# Reshaping a nanobody against a Corynebacterium RelE family toxin

The surface covered by this nanobody was mostly helical, with a short strand and an adjoining loop along one side. It mixed aromatic and aliphatic side chains with polar and charged ones. It belonged to a RelE family toxin from a type II toxin-antitoxin system of Corynebacterium.

Target sequence: MNLRPSVAWQIEFSPRARKAVRRLDKQVQRRLFQVLGDLSRLNDPRVRGKALVGGMSGLWRWRVGDYRVIAEIQDDTVTVLVVDVGHRGEIYR

Starting nanobody (VHH): EVQLVESGGGLVQPGGSLRLSCAASGRTSSIYTMAWFRQAPGQEREFVAGITWSDGSTLYADSVRGRFTNSRDNSKNTLYLQMNSLRAEDTAVYYCAALTGNYPGIMSEDFAYDYWGQGTLVTVSS

In silico complex, binder last:
């Protein structure tokens, strides 16, 4: 029997990420929250993402259409802290 | 469509208590999470407290934890916020918000919420 894990990841946004999300079209925002909702229910959100390297080492990236979500995964607090959201061509400013 | 109506705001002395209510109507079966936000003049709207409809899980902003209690009455589709030990900095317009659909737990960001009430004013002053 497959039981759902009891752990649900809390999704939080940095000030930078909050500003970025507010500038997105509503359709993109809704897709973003659908993806984040799916991630929050996984035992480990890393399984759907990609670890970043170099100057962004320690962060993770997920795709939402042409947009990217950059986050820090805080295991101690079971929190995904979104630090940036942006179009794939512009996300690393 | 979901409609939300807040009530229970008013003038209260520091240390006092108020209980806010938010009555939900319309397609309430789609509500996953409800929350209270507040906005003081000149400030951004901030998260106060949230509750999931399915299991009653709660989340509180640090500034209100221990003083405010979220609760729900699913038979009346009503969200309550019991506010105790009120302080001047709690003065704000309090908004009820509802998140529908399959979203992550309790979202502390106002842009995640689909439906909003008109707000009810709480003034804490001696």
């Amino acid at each position: 029997m497959n039981l759902r894990p009891s752990v649900a990841w809390q999704i939080e946004f940095s000030p930078r990420a909050r500003k970025a999300v507010r500038r997105l079209d509503k359709q993109v925002q809704r897709r973003l929250f659908q993806v984040l909702g799916d991630l929050s229910r996984l035992n480990d959100p890393r399984v759907r993402g990609k670890a970043l390297v170099g100057g962004m080492s320690g962060l993770w990236r997920w795709r939402v259409g042409d947009y990217r979500v950059i986050a820090e995964i805080q295991d101690d607090t079971v929190t995904v802290l979104v630090v940036d959201v942006g179009h794939r061509g512009e996300i690393y400013r | 469509e979901v409609q939300l109506v807040e009530s229970g705001g008013g003038l209260v002395q520091p240390g006092g208590s108020l209980r806010l209510s938010c009555a939900a109507s319309g397609r309430t079966s789609s509500i996953y999470t409800m929350a209270w936000f507040r906005q003081a003049p000149g400030q951004e709207r901030e998260f106060v407290a949230g509750i999931t409809w399915s299991d009653g899980s709660t989340l509180y902003a640090d500034s209100v934890r221990g003083r405010f209690t979220n609760s729900r009455d699913n038979s009346k589709n009503t969200l309550y916020l019991q506010m105790n030990s009120l302080r001047a900095e709690d003065t704000a317009v309090y908004y009820c918000a509802a998140l529908t659909g399959n979203y992550p737990g309790i979202m502390s960001e106002d842009f995640a919420y689909d439906y909003w009430g008109q707000g009810t004013l709480v003034t804490v002053s001696s």

All structures and effects here came from computing and comparing models, not from measurement. Each variant was built on and judged against the parent sequence, meaning the best design up to that point. Every change was in the nanobody, whose residues are numbered sequentially rather than by an antibody scheme. The starting design could not be placed reliably on the toxin.

## Aspartate 55 to glycine

Changing aspartate 55 to glycine in CDR2 was predicted to leave binding about the same. It removed a negative charge, but the glycine found no lasting partner on the toxin, and the starting design remained the parent sequence.

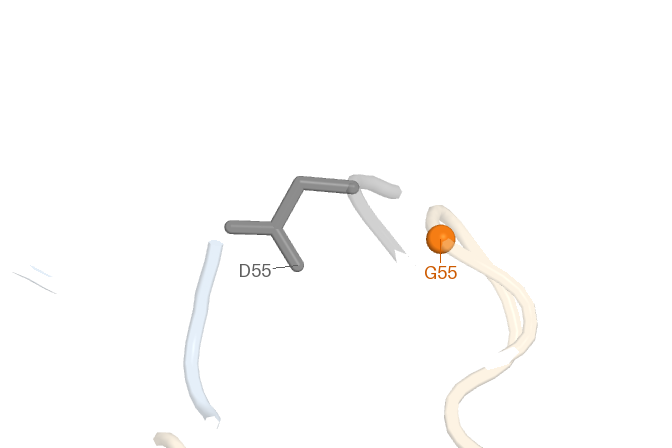
Aspartate 55 to glycine, with the old side chain gray and the new residue orange; target residues, blue in close-ups, were too distant to draw. Each close-up shows one of several predicted models, with close polar atoms joined by dashes; the description keeps to bonds found in a majority of the models.

## Leucine 59 to tyrosine and tyrosine 103 to serine

Pairing leucine 59 to tyrosine in CDR2 with tyrosine 103 to serine in CDR3 made no appreciable difference to predicted binding. Neither new residue engaged the toxin consistently, and neither was kept.

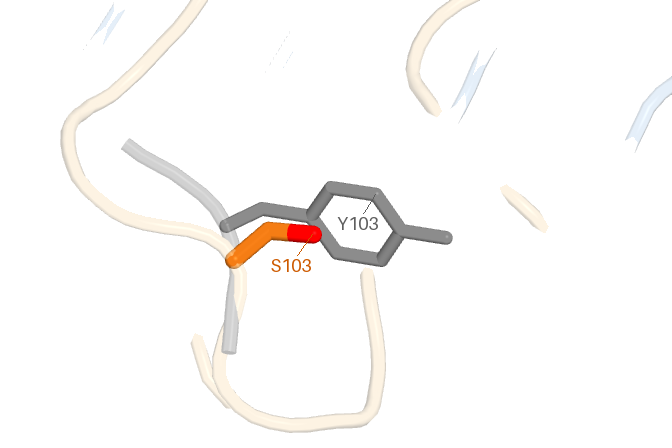
Tyrosine 103 to serine, with the old binder laid onto the new pose and no target residue near enough to draw.

## Aspartate 110 to leucine

The CDR3 change of aspartate 110 to leucine was expected to hurt and was dropped. Losing an acid may have been unfavorable against an arginine-rich toxin, but neither design had a dependable placement, so contacts could not explain the result.

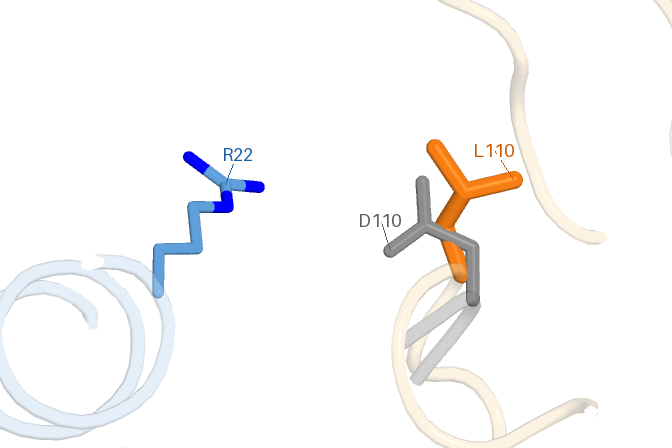
Aspartate 110 to leucine, shown with target Arg22.

## Proline 104 to leucine

Predicted binding hardly moved on changing proline 104 to leucine in CDR3. The leucine lay against target Ile11, Leu36 and Gly37, a reasonable setting for a hydrophobic side chain. That brought no net advantage, so proline stayed.

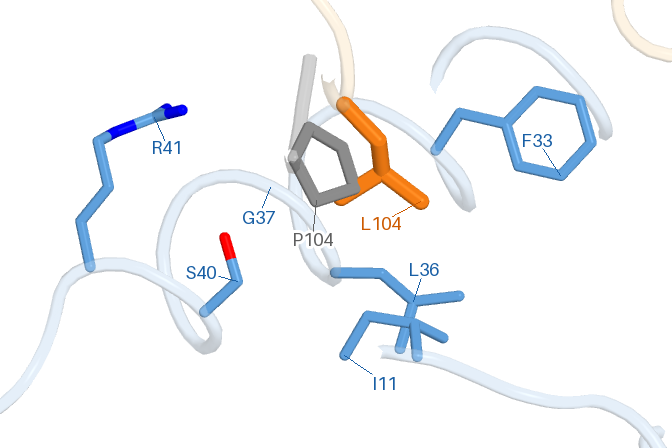
Proline 104 to leucine among target Ile11, Phe33, Leu36, Gly37, Ser40 and Arg41.

## Glycine 101 to tyrosine

Changing glycine 101 to tyrosine in CDR3 was predicted to strengthen binding, and this variant became the parent sequence. The tyrosine only grazed target Arg30, yet the nanobody now had a defined position on the toxin. So small a contact explained little; replacing a flexible glycine may have helped by restricting the loop's shape.

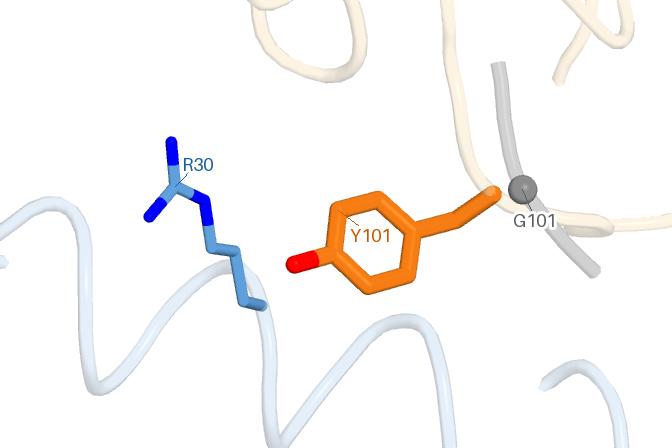
Glycine 101 to tyrosine beside target Arg30.

## Phenylalanine 111 to glycine

Cutting phenylalanine 111 to glycine in CDR3 was expected to hurt badly. In the parent sequence, the ring sat among target Phe13, Val21 and Phe33 and against Arg18 and Arg22, whose long side chains also offer nonpolar surface. With glycine, the placement became uncertain. The ring probably served as a hydrophobic anchor, and it was retained.

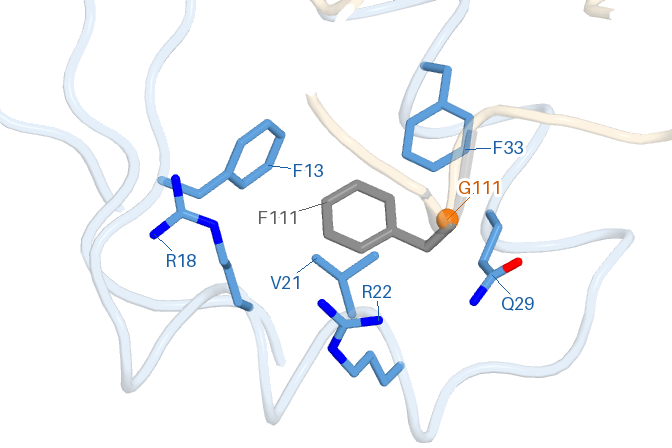
Phenylalanine 111 to glycine, laid onto the earlier pose, with target Phe13, Arg18, Val21, Arg22, Gln29 and Phe33.

## Serine 57 to phenylalanine

In CDR2, serine 57 to phenylalanine was expected neither to help nor to hurt. Serine had made no regular contact, whereas the ring reached target Arg4. This peripheral contact apparently added little, and the change was left behind.

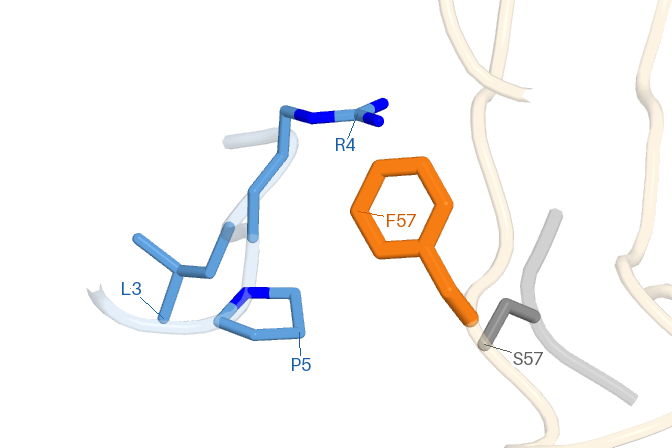
Serine 57 to phenylalanine near target Leu3, Arg4 and Pro5.

## Alanine 112 to glutamate and tyrosine 113 to valine

Together, alanine 112 to glutamate and tyrosine 113 to valine in CDR3 were predicted to weaken binding greatly. The alanine had rested on target Phe33 and the tyrosine had brushed target Lys26, but the variant had no clear position and was discarded. A carboxylate beside a hydrophobic ring could have been costly, although the two effects could not be separated.

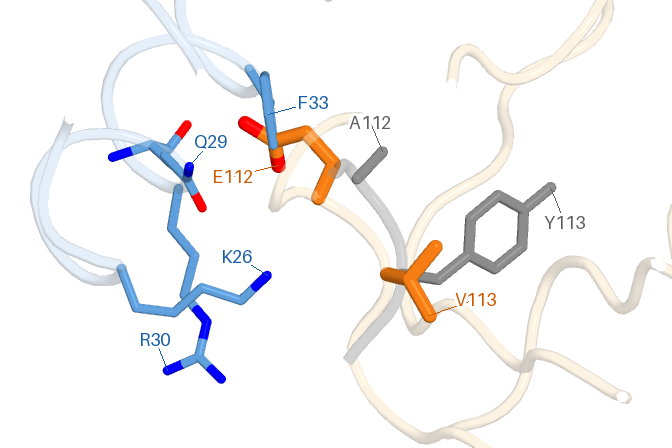
Alanine 112 to glutamate and tyrosine 113 to valine, laid onto the earlier pose, with target Lys26, Gln29, Arg30 and Phe33.

## Tyrosine 113 to aspartate

On its own, tyrosine 113 to aspartate was expected to hurt severely. An acid might have seemed suited to nearby target Lys26, yet the nanobody lost its defined placement. The tyrosine's light contact with that lysine did not account for so large an effect. Its ring may instead have supported the fold of CDR3, and it stayed in the parent sequence.

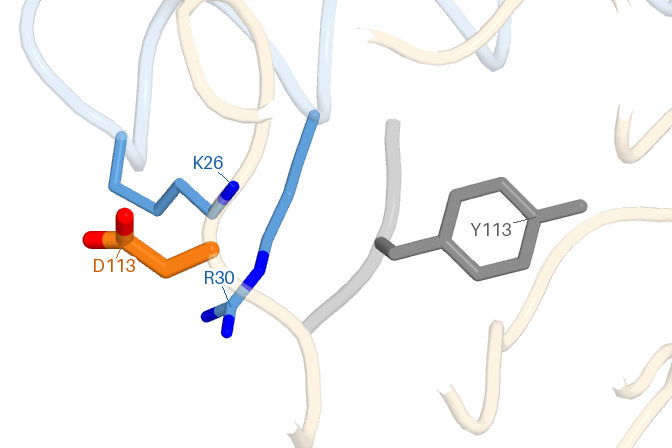
Tyrosine 113 to aspartate, laid onto the earlier pose, with target Lys26 and Arg30.

## Glycine 105 to glutamine and glutamate 109 to tyrosine

The CDR3 variant combining glycine 105 to glutamine with glutamate 109 to tyrosine was predicted to strengthen binding greatly, and both changes were carried forward. Where glycine had only skimmed target Gln10 and Ile11, glutamine pressed against Ile11 and Ser40.

The tyrosine gave up the glutamate's salt bridge to target Arg18, but still lay against target Phe13 and Arg18, added Glu12 and hydrogen-bonded to the Phe13 backbone. Nanobody Ala112 lost its contact with target Phe33. Fuller coverage of the toxin's strand probably outweighed these losses, though neither change could be credited alone.

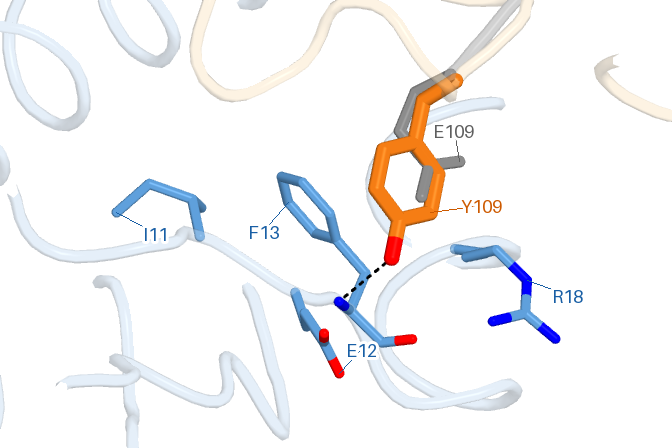
Glutamate 109 to tyrosine with target Ile11, Glu12, Phe13 and Arg18.

## Threonine 52 to serine, threonine 100 to serine and tyrosine 101 to leucine

Threonine 52 to serine in CDR2, with threonine 100 to serine and tyrosine 101 to leucine in CDR3, was expected to help. All three entered the parent sequence. Position 52 had no persistent contact before or after, while Ser100 gained a hydrogen bond to target Arg30. Leu101 lost the tyrosine's hydrogen bond to that arginine but stayed against it and also reached target Phe33 and Gln34, plausibly a better nonpolar fit along the helix.

Nearby, the backbone of nanobody Asn102 hydrogen-bonded to target Arg41, and nanobody Tyr103 to the backbone of target Phe33 and Gly37. Nanobody Tyr103, Gln105 and Ile106 lost packing against target Gln34, Ser40 and Ile11, respectively. The benefit could be assigned only to the set.

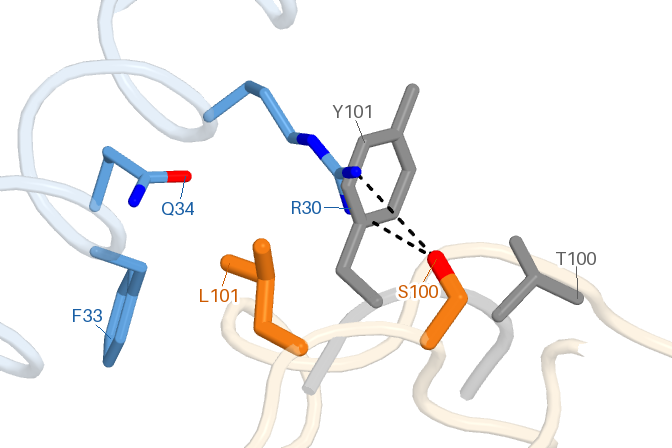
Tyrosine 101 to leucine and threonine 100 to serine with target Arg30, Phe33 and Gln34.

## Tyrosine 103 to tryptophan, glutamine 105 to methionine and phenylalanine 111 to aspartate

Much weaker binding was predicted for tyrosine 103 to tryptophan, glutamine 105 to methionine and phenylalanine 111 to aspartate combined, so the parent sequence stood. The nanobody adopted a different pose. Position 103 moved from target Phe33, Leu36 and Gly37 to Phe13, Val21, Gln29, Leu32 and Phe33, while position 105 left target Gln10 and Ile11 for Val21, Arg22 and Gln29.

Nanobody Asp111 formed a salt bridge with target Arg30, away from the phenylalanine's old site. The tryptophan and methionine seemed to have occupied that vacated hydrophobic patch without making up for the original arrangement.

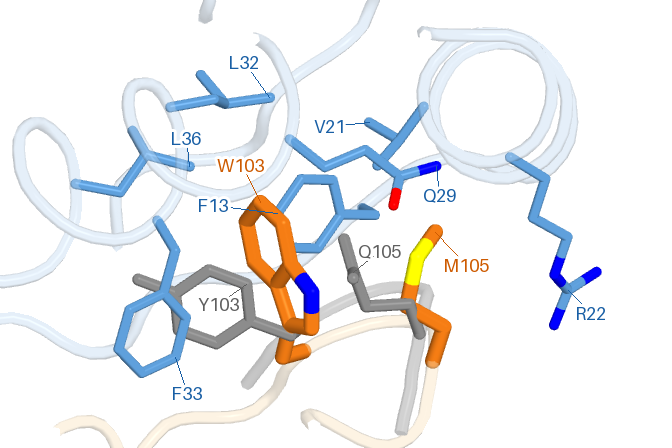
Tyrosine 103 to tryptophan and glutamine 105 to methionine, with the old binder laid onto the new pose, near target Phe13, Val21, Arg22, Gln29, Leu32 and Phe33.

## Tyrosine 103 to tryptophan

Taken alone, tyrosine 103 to tryptophan was predicted to weaken binding sharply and was rejected. Tryptophan still covered target Phe33, Leu36 and Gly37 and added Ile11, but lacked the tyrosine's hydrogen bonds to the helix backbone. Although nanobody Ile106 gained target Phe13, Leu101 lost target Gln34, and Pro104 lost target Ala8 and Ser40. The larger ring may have pushed its neighbors out of place.

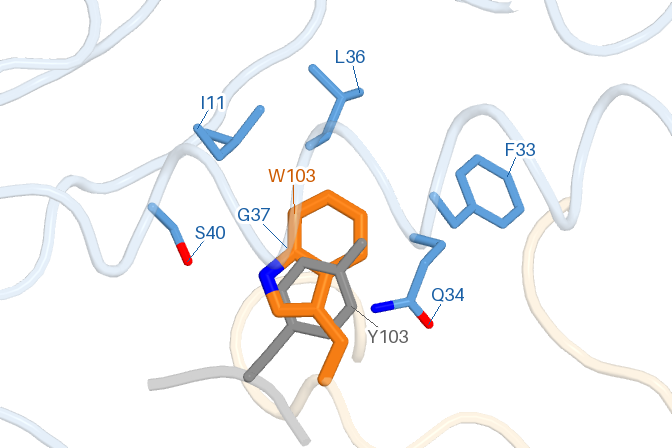
Tyrosine 103 to tryptophan with target Ile11, Phe33, Gln34, Leu36, Gly37 and Ser40.

## Tyrosine 103 to lysine

Changing tyrosine 103 to lysine was expected to hurt a great deal. The ring had fitted against target Phe33, Leu36 and Gly37, whereas the lysine variant could not be positioned with any certainty. A flexible, charged side chain probably suited that nonpolar patch poorly, and tyrosine stayed. Serine had been tolerated here earlier, perhaps because that design had no settled interface to lose.

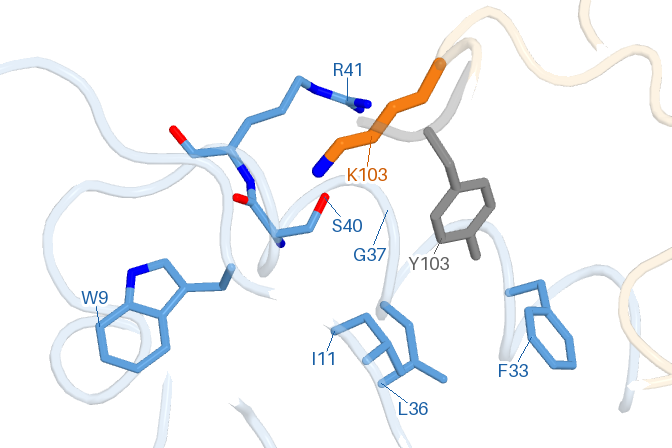
Tyrosine 103 to lysine, laid onto the earlier pose, with target residues including Ile11, Phe33, Leu36, Gly37 and Arg41.

## Leucine 101 to lysine

A large loss of binding was predicted for leucine 101 to lysine, which was not kept. Leucine had spanned target Arg30, Phe33 and Gln34, but lysine held only Gln34. Target Arg30 also lost its hydrogen bond from nanobody Ser100 and its salt bridge with nanobody Asp114, and the bond from Tyr103 to target Gly37 disappeared. A positive charge beside the arginine likely disturbed this whole network.

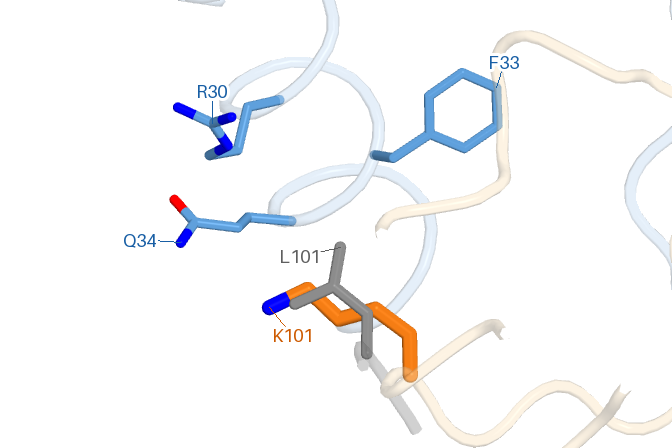
Leucine 101 to lysine with target Arg30, Phe33 and Gln34.

## Methionine 107 to threonine

Shortening methionine 107 to threonine in CDR3 was expected to help, and the variant became the parent sequence. Methionine had leaned on target Phe33, which threonine scarcely reached. Meanwhile, nanobody Asn102 gained a hydrogen bond to target Arg41, and Pro104 traded target Ser40 for Gly37 and Arg41. The smaller residue may have let the loop settle differently along the helix.

Nanobody Tyr103 lost its hydrogen bonds to the target backbone despite the improvement, suggesting that its fit mattered more than those bonds.

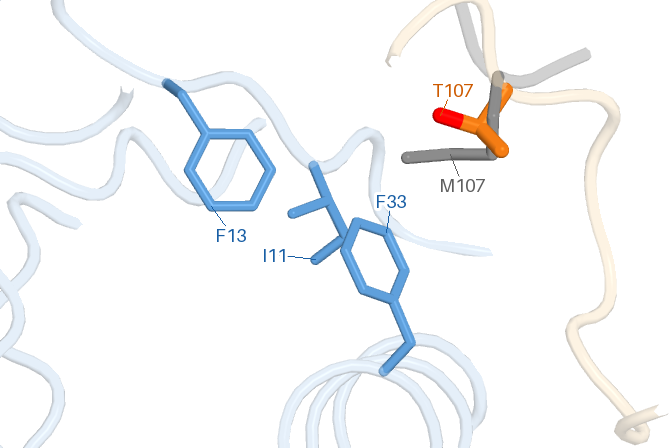
Methionine 107 to threonine with target Ile11, Phe13 and Phe33.

## Proline 104 to tyrosine, phenylalanine 111 to valine and tyrosine 113 to aspartate

Combining proline 104 to tyrosine, phenylalanine 111 to valine and tyrosine 113 to aspartate was predicted to weaken binding drastically. In the parent sequence, Pro104 lay on target Gly37 and Arg41, Phe111 filled its hydrophobic site, and the backbones of Phe111 and Tyr113 hydrogen-bonded to target Lys26. The variant had no reliable placement and was dropped. Aspartate 113 had already been damaging alone, and valine was probably too small to replace the ring, while the proline change could not be judged separately.

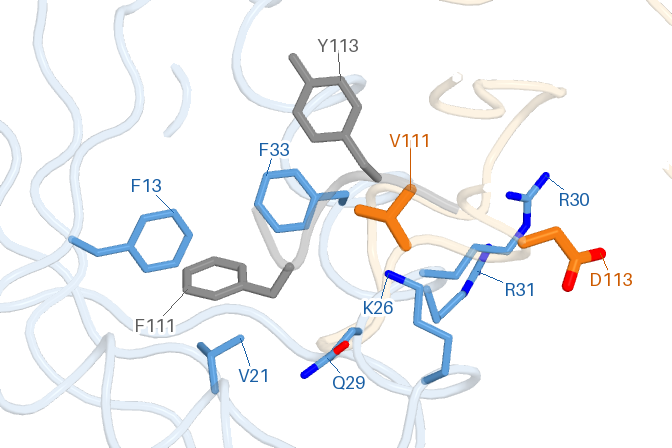
Phenylalanine 111 to valine and tyrosine 113 to aspartate, laid onto the earlier pose, with target residues including Phe13, Val21, Lys26, Arg30 and Phe33.

## The resulting design and what the toxin favored

The best design was the variant that introduced Thr107, which also carried Ser52, Ser100, Leu101, Gln105 and Tyr109. It was predicted to bind far more strongly than the starting nanobody, through a confidently modelled interface.

Final sequence: EVQLVESGGGLVQPGGSLRLSCAASGRTSSIYTMAWFRQAPGQEREFVAGISWSDGSTLYADSVRGRFTNSRDNSKNTLYLQMNSLRAEDTAVYYCAALSLNYPQITSYDFAYDYWGQGTLVTVSS

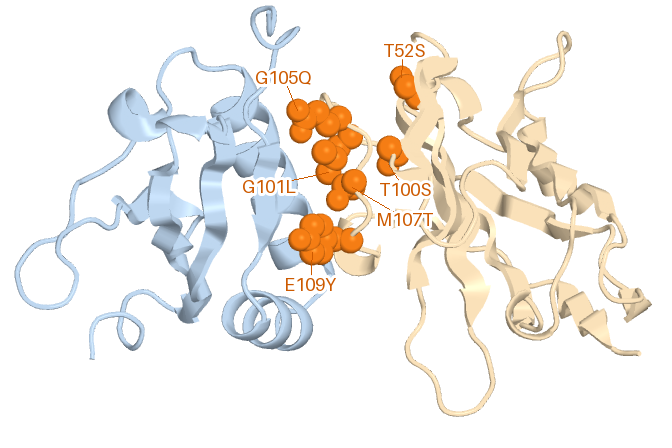
The whole final complex, with the target pale blue, the binder pale orange and side chains that differ from the start as orange spheres.

The predictions favored an interface carried by CDR3 and centered on target Phe33. They favored phenylalanine at nanobody position 111, against target Phe13, Val21 and Phe33, and tyrosine at 103, over target Phe33, Leu36 and Gly37. Leucine at 101 and a small threonine at 107 suited the same region. Tyr109 and Gln105, supported only as a pair, extended the nanobody's reach, with the tyrosine hydrogen-bonding to target Glu12 and the Phe13 backbone, and the glutamine to the backbone of target Ala8.

Around this core, the favored design gave the toxin's basic residues polar partners. Nanobody Asp110 paired with target Arg22, Ser100 and Asp114 with target Arg30, Asn102 with target Arg41, and the backbone at 111 and 113 with target Lys26.

The predictions argued against removing the ring at 111, placing lysine at 101 or 103, enlarging 103 to tryptophan, or putting leucine at 110 or aspartate at 113. The CDR2 changes tried alone offered no predicted gain.